User: The target is a dehalogenase-like hydrolase from Leptospira.

Target sequence: MSGVLFAFDLMDTLIKDPFHSALYKMLPNESREKFIQGRERNAFIEFEKGQIEEDEFLERFYLPEYRNGGLPDPKKIKDFMFSKIRLIPETVEIVKLLKANGNKIVLASNYSVWYKELQKFTEMQEVFSQFDQLYFSCELGVRKPAEEYFQWIQTDYPGMRYVLIDDNATNVEAAGYIGWDTFQFDPKKPSQLGEFFRDQFPNYL

Starting nanobody, numbered sequentially along the chain: QVQLQESGGGLVQAGGSLRLSCAASGNISDLGIMGWYRQAPGKEREFVAAINSSGRTRYADSVKGRFTISRDNAKNTVYLQMNSLKPEDTAVYYCASLANNYWGQGTQVTVSS

Predicted structure:
């Protein structure tokens, strides 16, 4: 197989992440540090890898000492996250142009089974339909930046030139170490993606 | 420098079985995901099966239930057990370490009707 495979991240690359930008704005300043400190990080990682079910994740959402401390109900946080979808138009436009020009494109996302909640939105169905394959960490059992995550993509598309578009510096660095081309997407400067393609991949749009 | 050597190919009648081996040698540190690919005359090389270092496997739909990939990390060897072979399984079978982009020379499998 020859050619280029473009792999796109989801959160803060194709859609704005409601967890970081909107939820934190809902919390009073004095509650934000407590919310961050109170999160059970292992449960989040396990959920993203598909190792635990939603009920267990919600029970373990906070560390035990924070569960009665006035922090928001995890079920309400879920409802907030999926009350509205905000696409990043510049990235979505590029994905559609790549697809229309016959390129191989895949979604490469650290995400839980909650990707199925995203699929309930018509605009997300349209976005997901652009990709030849969706690689969610919960389905692979492994997440970025682990090299194995990228290697599973390579097993389906061997011998290609791989390009990662991702906002997370650690993921970009990991992909670069294994020989992928990379672009670190900045959701605050989304026009830079078009510049990257015009400069590095002028005949692909 | 890693060298991959396939063995176990040959001629077999439809419905028969073969077991392919892929032995890795050289400066082996981490082979990562190991895979089997095949290429029939006039066709593109296609994915057959893959296995990671902990034994997690993936298979092409065309071989599920008939082929089994396995791995012996102590021997740095990957196996492909091929059962219920069909004429359409006829191909050169290649072993690969995709983390390092190493490929073997291939072993011919021919399935006669």
């Amino acid at each position: 197989m020859s050619g280029v495979l473009f792999a796109f991240d989801l959160m803060d690359t194709l859609i704005k992440d409601p967890f970081h930008s909107a939820l934190y704005k809902m919390l009073p300043n004095e509650s934000r540090e407590k919310f961050i400190q109170g999160r059970e990080r292992n449960a989040f990682i396990e959920f993203e890898k598909g190792q635990i079910e939603e009920d267990e994740f919600l029970e373990r959402f906070y560390l035990p000492e924070y569960r009665n401390g006035g922090l928001p109900d995890p079920k309400k946080i879920k409802d907030f996250m999926f009350s509205k979808i905000r696409l990043i138009p510049e990235t979505v436009e590029i994905v559609k142009l790549l697809k229309a020009n016959g390129n191989k494109i895949v979604l490469a996302s650290n995400y839980s089974v909650w990707y199925k909640e995203l699929q309930k939105f018509t605009e997300m169905q349209e976005v997901f339909s652009q990709f030849d394959q969706l690689y969610f960490s919960c389905e692979l059992g492994v997440r970025k930046p682990a090299e194995e995550y990228f290697q599973w993509i390579q097993t389906d598309y061997p011998g290609m030139r791989y390009v990662l578009i991702d906002d997370n510096a650690t993921n970009v660095e990991a992909a670069g170490y294994i020989g992928w081309d990379t672009f670190q997407f900045d959701p605050k400067k989304p026009s830079q993606l078009g510049e990257f393609f015009r400069d590095q991949f002028p005949n692909y749009l | 420098q890693v060298q991959l050597q396939e063995s176990g190919g040959g001629l077999v009648q439809a419905g028969g079985s073969l077991r392919l081996s892929c032995a890795a040698s050289g400066n082996i540190s981490d082979l990562g995901i190991m895979g089997w690919y095949r290429q029939a005359p006039g066709k593109e090389r296609e994915f057959v099966a893959a296995i990671n270092s902990s034994g997690r496997t993936r298979y092409a739909d065309s071989v599920k239930g008939r082929f089994t990939i396995s791995r012996d990390n102590a021997k740095n060897t990957v196996y492909l057990q091929m059962n219920s072979l069909k004429p359409e399984d006829t191909a050169v079978y290649y072993c690969a370490s995709l983390a390092n982009n190493y490929w073997g020379q291939g072993t011919q499998v021919t399935v006669s009707s």

Reply: All structures and mutation effects here are computational predictions, not measurements.

User: What does I33V do? In the nanobody's CDR1, Ile33 rests against the target's Glu148, Gln151 and Trp152.

Reply: The mutant underperforms in silico, so the starting design remains the reference. No reliable binding mode emerges. Valine is a methylene smaller and may fill the space against this target helix less well.

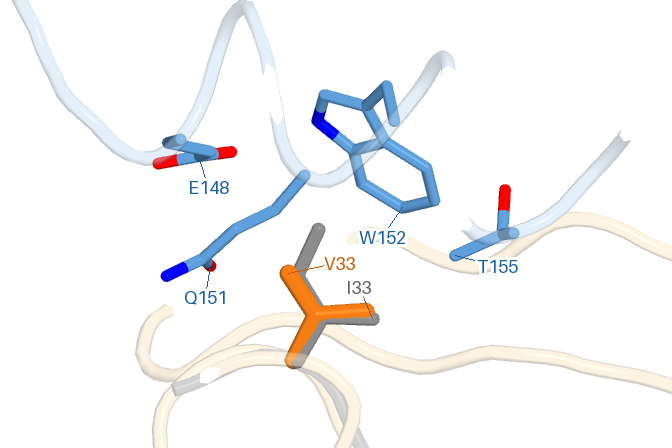
I33V overlaid on the reference pose near Glu148, Gln151, Trp152 and Thr155, with the old side chain gray, the new one orange and target residues blue. Throughout, dashed lines are the polar contacts of just the one model drawn; the text follows the consensus of the predictions, so the two can differ.

User: And N52S in CDR2? Asn52 hydrogen-bonds to the target's Glu148 and lies against Trp152.

Reply: The calculation strongly favors it, making this the new reference. Ser52 keeps the bond to Glu148. The nanobody's Ala50 now meets Trp152, and its Arg56 gains a salt bridge to Glu148, shifting along the target backbone toward Gly141. A smaller residue probably lets its neighbors settle in.

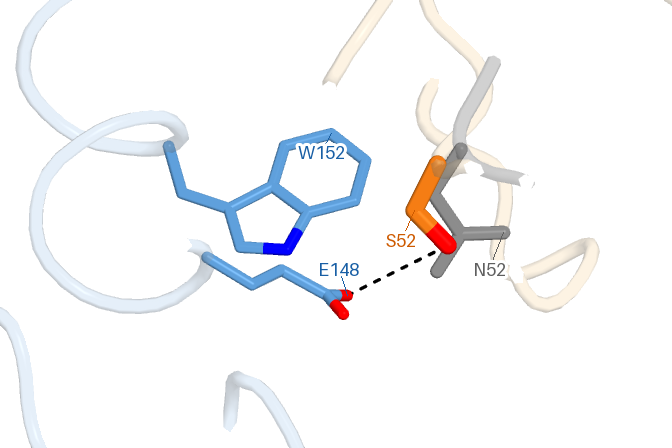
N52S beside the target's Glu148 and Trp152.

User: What about L98H in CDR3? Leu98 contacts the target's Thr155, and its backbone hydrogen-bonds to Gln154.

Reply: This mutant underperforms badly in silico and is dropped. Its placement on the target is uncertain, but a polar ring may be a poor substitute for hydrocarbon against Thr155.

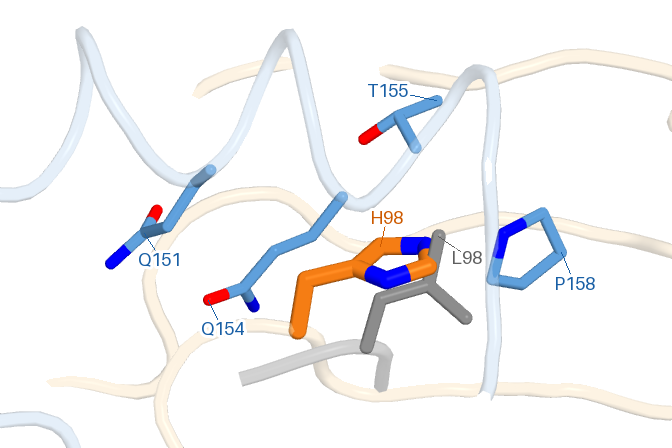
L98H with the target's Gln151, Gln154, Thr155 and Pro158.

User: Ser52 bonds to the target's acidic Glu148. How does S52K fare?

Reply: It is heavily disfavored by the calculation, so serine stays. The complex cannot be modelled with confidence. Lysine's charge complements glutamate, but its length probably crowds the site.

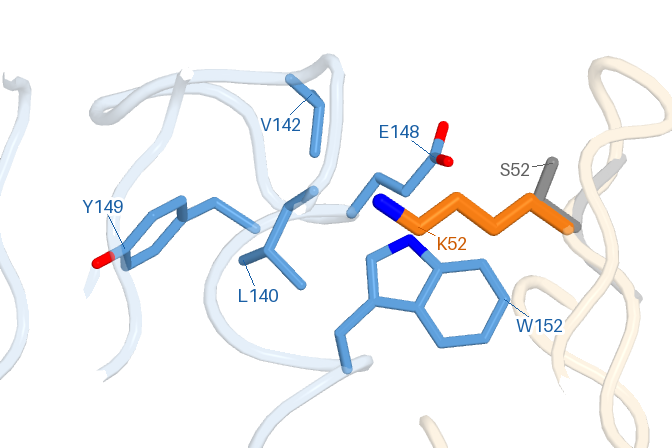
S52K overlaid on the reference pose near the target's Glu148, Tyr149 and Trp152.

User: And R56K in CDR2? Arg56 bonds to the backbone of the target's Gly141 and forms a salt bridge with Glu148.

Reply: The calculation is essentially indifferent, and the reference keeps arginine. Lys56 bonds to the backbone of Leu140 and leans on Trp152, while the nanobody's Ala50 and Ser52 lose their contacts. Either long, positive side chain seems able to find partners here.

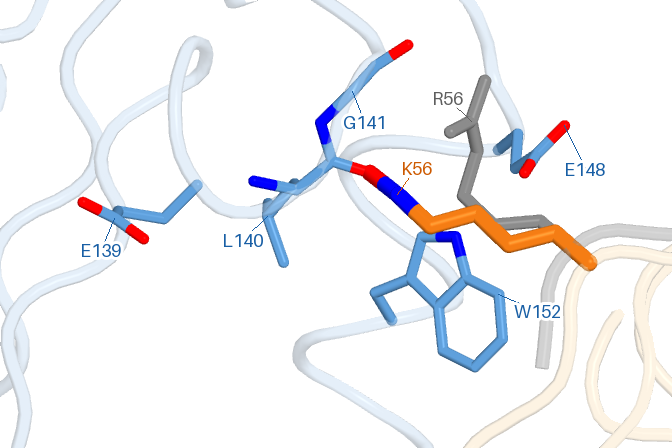
R56K with the target's Leu140, Gly141, Glu148 and Trp152.

User: Also in CDR2, Arg58 lies against the target's Trp152 and pairs with Asp156. What happens with R58E?

Reply: It underperforms by a wide margin in silico and is discarded. No dependable pose is found. Reversing the charge likely turns attraction to Asp156 into repulsion.

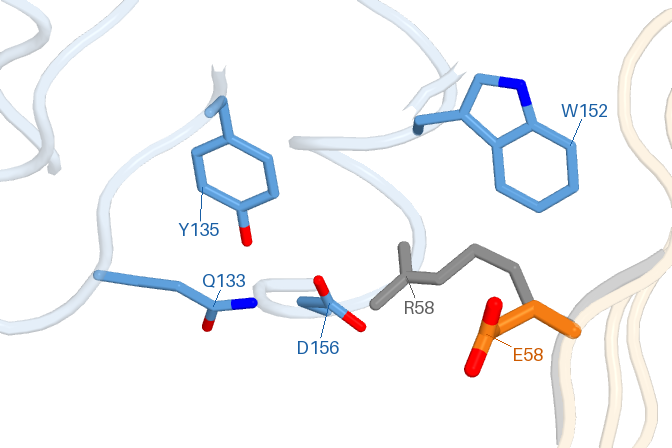
R58E overlaid on the reference pose near the target's Trp152 and Asp156.

User: And R58K, facing the same Trp152 and Asp156?

Reply: Lysine outperforms arginine in silico and joins the reference. It preserves the Trp152 contact and the salt bridge, and adds a hydrogen bond to the target's Thr155. Its compact charged tip may fit more easily between threonine and aspartate.

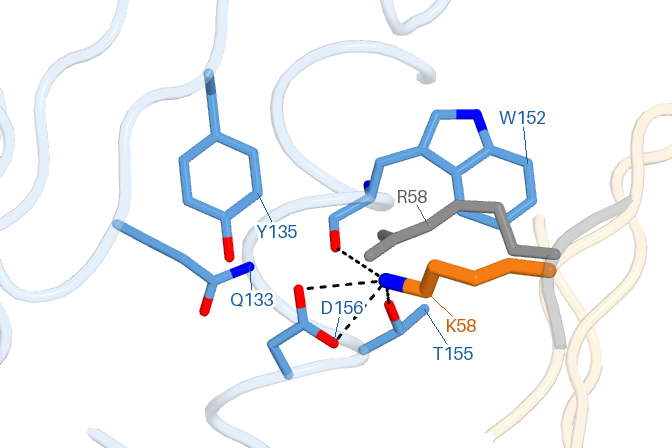
R58K with the target's Trp152, Thr155 and Asp156.

User: What does R56H do to Arg56's contacts with the target's Gly141 and Glu148?

Reply: The calculation strongly disfavors this mutant, so Arg56 remains. His56 only grazes Glu148 and Trp152, and the nanobody's Ile33 and Lys58 lose hold of Thr155, though its Phe47 moves in. Shorter and mostly uncharged, histidine probably lacks the reach and charge that arginine and lysine share.

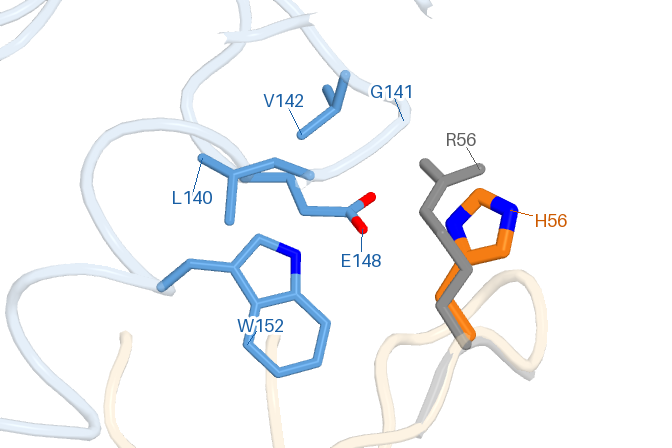
R56H with the target's Gly141, Glu148 and Trp152.

User: How about L98F? Leu98 still touches the target's Thr155 and bonds to Gln154 through its backbone.

Reply: It is favored by the calculation and carried forward. Phe98 spreads across Gln151, Gln154 and Thr155. The broader nonpolar surface apparently outweighs losing both the backbone bond and the contact between the nanobody's Ser52 and the target's Glu148.

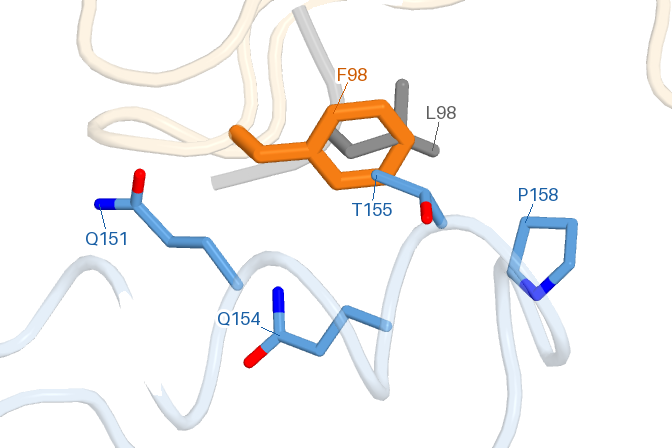
L98F with the target's Gln151, Gln154, Thr155 and Pro158.

User: Ser52 now only brushes the target's Glu148 and Trp152. What about S52R?

Reply: In silico it underperforms severely, leaving the reference unchanged. Arg52 reaches Trp152 and the backbone of the target's Leu140, but the nanobody shifts, and its Ile33 loses the Thr155 contact and a backbone bond to Gln151. As with lysine, the side chain seems too long to fit without disturbing the interface.

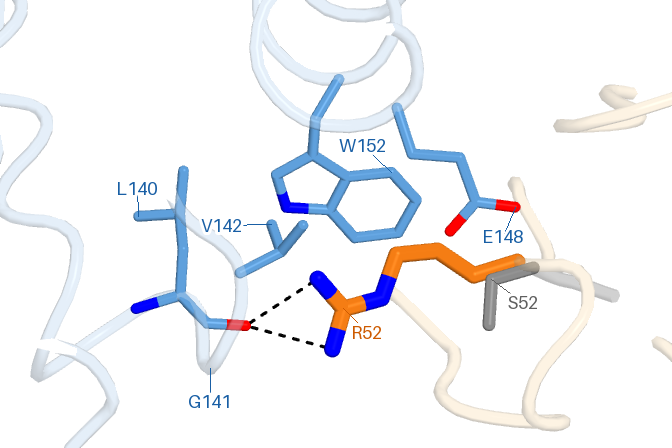
S52R with the target's Leu140, Glu148 and Trp152.

User: And I33N? Ile33 currently touches the target's Glu148, Gln151, Trp152 and Thr155, with a backbone bond to Gln151.

Reply: The calculation disfavors it, and isoleucine stays. Asn33 retains Gln151 and hydrogen-bonds to Thr155, but no longer touches Glu148 or Trp152. Among other rearrangements, the nanobody's Lys58 loses its own bond to Thr155. The new polar contact probably cannot replace the hydrophobic packing.

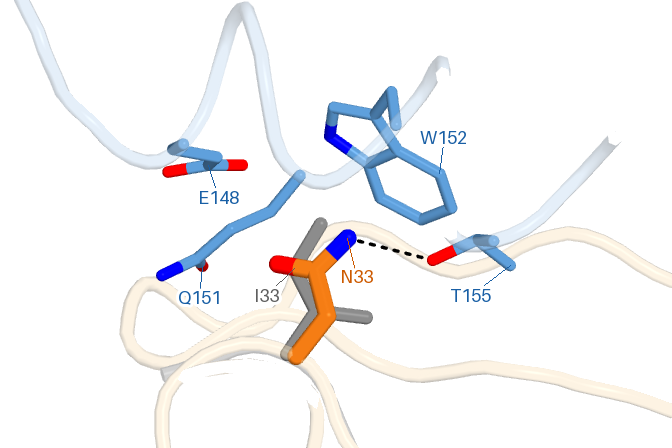
I33N with the target's Glu148, Gln151, Trp152 and Thr155.

User: Lys58 rests on the target's Trp152 and bonds to Thr155 and Asp156. How does K58M compare?

Reply: Methionine underperforms sharply in silico and is not kept. The pose becomes unreliable. Methionine roughly matches lysine's shape, which suggests the missing charged tip is what matters.

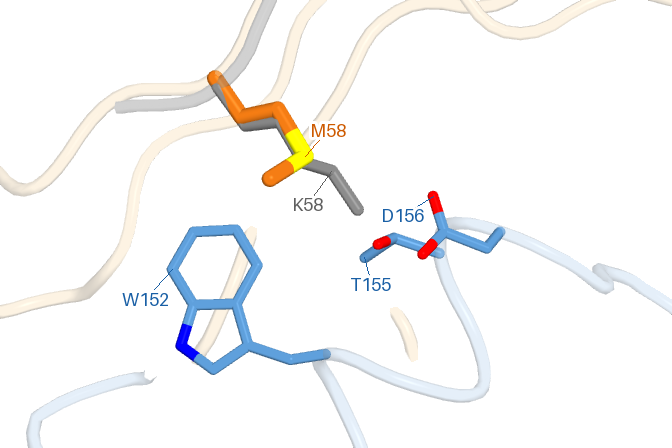
K58M overlaid on the reference pose near the target's Trp152, Thr155 and Asp156.

User: What about F98H, where Phe98 covers the target's Gln151, Gln154 and Thr155?

Reply: It is disfavored by the calculation, so Phe98 remains. His98 touches Gln151 and Thr155 and restores the backbone bond to Gln154, but the nanobody's Ile33 and Lys58 lose their Thr155 contacts. Histidine has now trailed both leucine and phenylalanine, suggesting a preference for nonpolar side chains here.

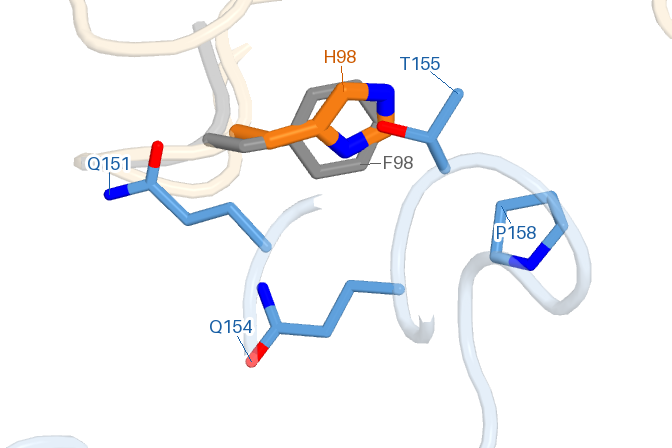
F98H with the target's Gln151, Gln154, Thr155 and Pro158.

User: And K58L, replacing the lysine that meets the target's Trp152, Thr155 and Asp156?

Reply: The calculation disfavors it heavily, and lysine stays. No convincing complex is predicted. Like methionine, leucine cannot form the salt bridge and may leave Asp156 covered without a partner.

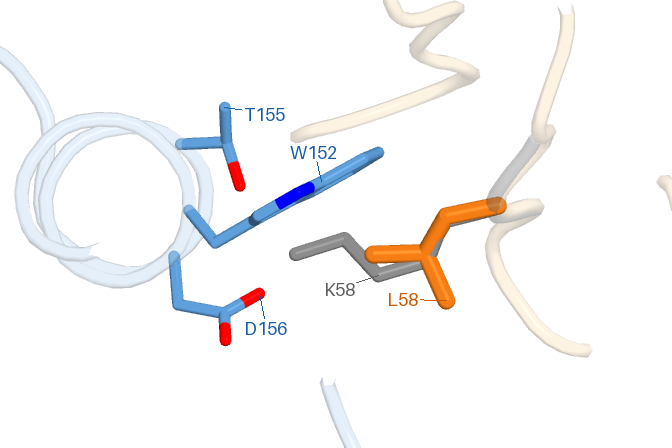
K58L overlaid on the reference pose near the target's Trp152, Thr155 and Asp156.

User: What does I33F do? Ile33 sits among the target's Glu148, Gln151, Trp152 and Thr155.

Reply: This mutant greatly underperforms the reference in silico and is set aside. Its docking is unresolved, but the ring is probably too bulky. With valine and asparagine also trailing, the site seems to select for both size and hydrophobicity.

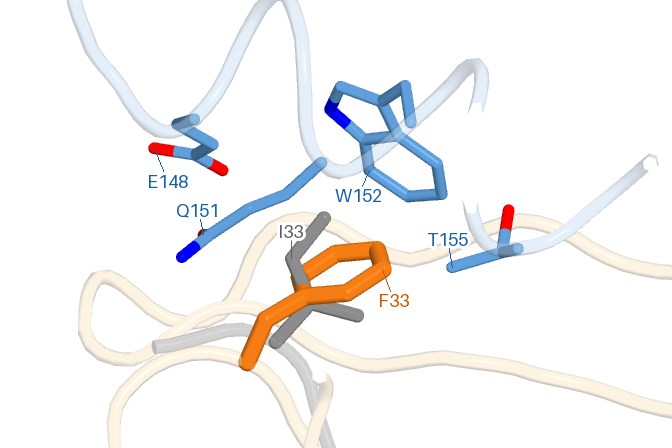
I33F overlaid on the reference pose near the target's Glu148, Gln151, Trp152 and Thr155.

User: And A99P in CDR3? Ala99 makes only faint contact with the target's Gln151.

Reply: Proline outperforms alanine in silico and enters the reference. Pro99 nestles against the target's Gln151 and Ile178, and its backbone hydrogen-bonds to Gln154. The nanobody's Ser52 regains Glu148 and Ala50 regains Trp152, while Ile33 lets go of Glu148 and Phe98 of Gln151. The ring adds nonpolar surface and may also stiffen the loop.

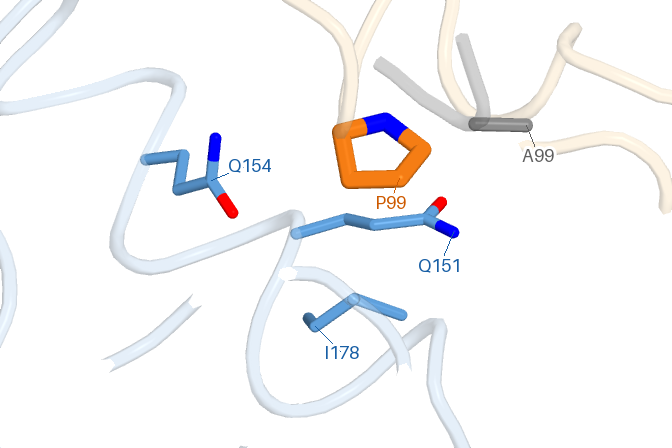
A99P with the target's Gln151, Gln154 and Ile178.

User: Which design comes out best overall?

Reply: The one combining N52S, R58K, L98F and A99P. It far outperforms the starting nanobody in silico, and its interface is predicted with confidence.

Its sequence is: QVQLQESGGGLVQAGGSLRLSCAASGNISDLGIMGWYRQAPGKEREFVAAISSSGRTKYADSVKGRFTISRDNAKNTVYLQMNSLKPEDTAVYYCASFPNNYWGQGTQVTVSS

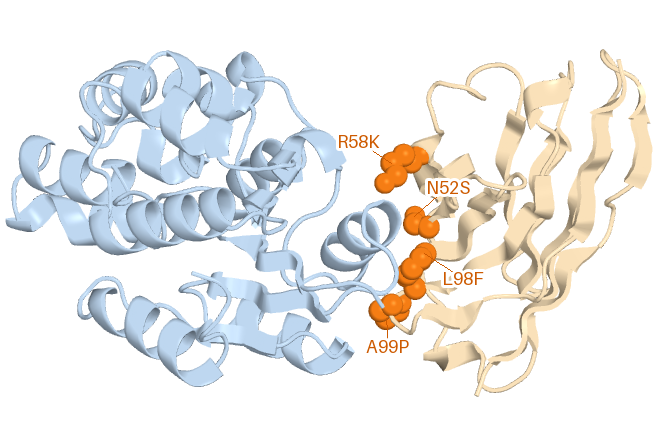
The final complex, with the target pale blue, the nanobody pale orange and the mutated side chains as orange spheres.

User: What does this target want from a binder?

Reply: The predictions favor a nanobody that covers the target helix from Glu148 to Asp156, with nonpolar packing along it and polar partners for its acidic ends.

In CDR1, they favor isoleucine at 33, against the target's Gln151, Trp152 and Thr155. In CDR2, they favor a small serine at 52 beside Glu148, a long positive residue at 56 reaching the loop around Gly141, and lysine at 58 for Thr155 and Asp156. In CDR3, they favor phenylalanine at 98 over Gln154, Thr155 and Pro158, followed by proline at 99 against Gln151 and Ile178. The nanobody's Tyr37, Ala50, Ser54 and Trp103 also make contact, but their importance is untested.

The predictions argue against smaller, polar or bulkier replacements at 33, long side chains at 52, histidine at 56 or 98, and above all losing the positive charge at 58.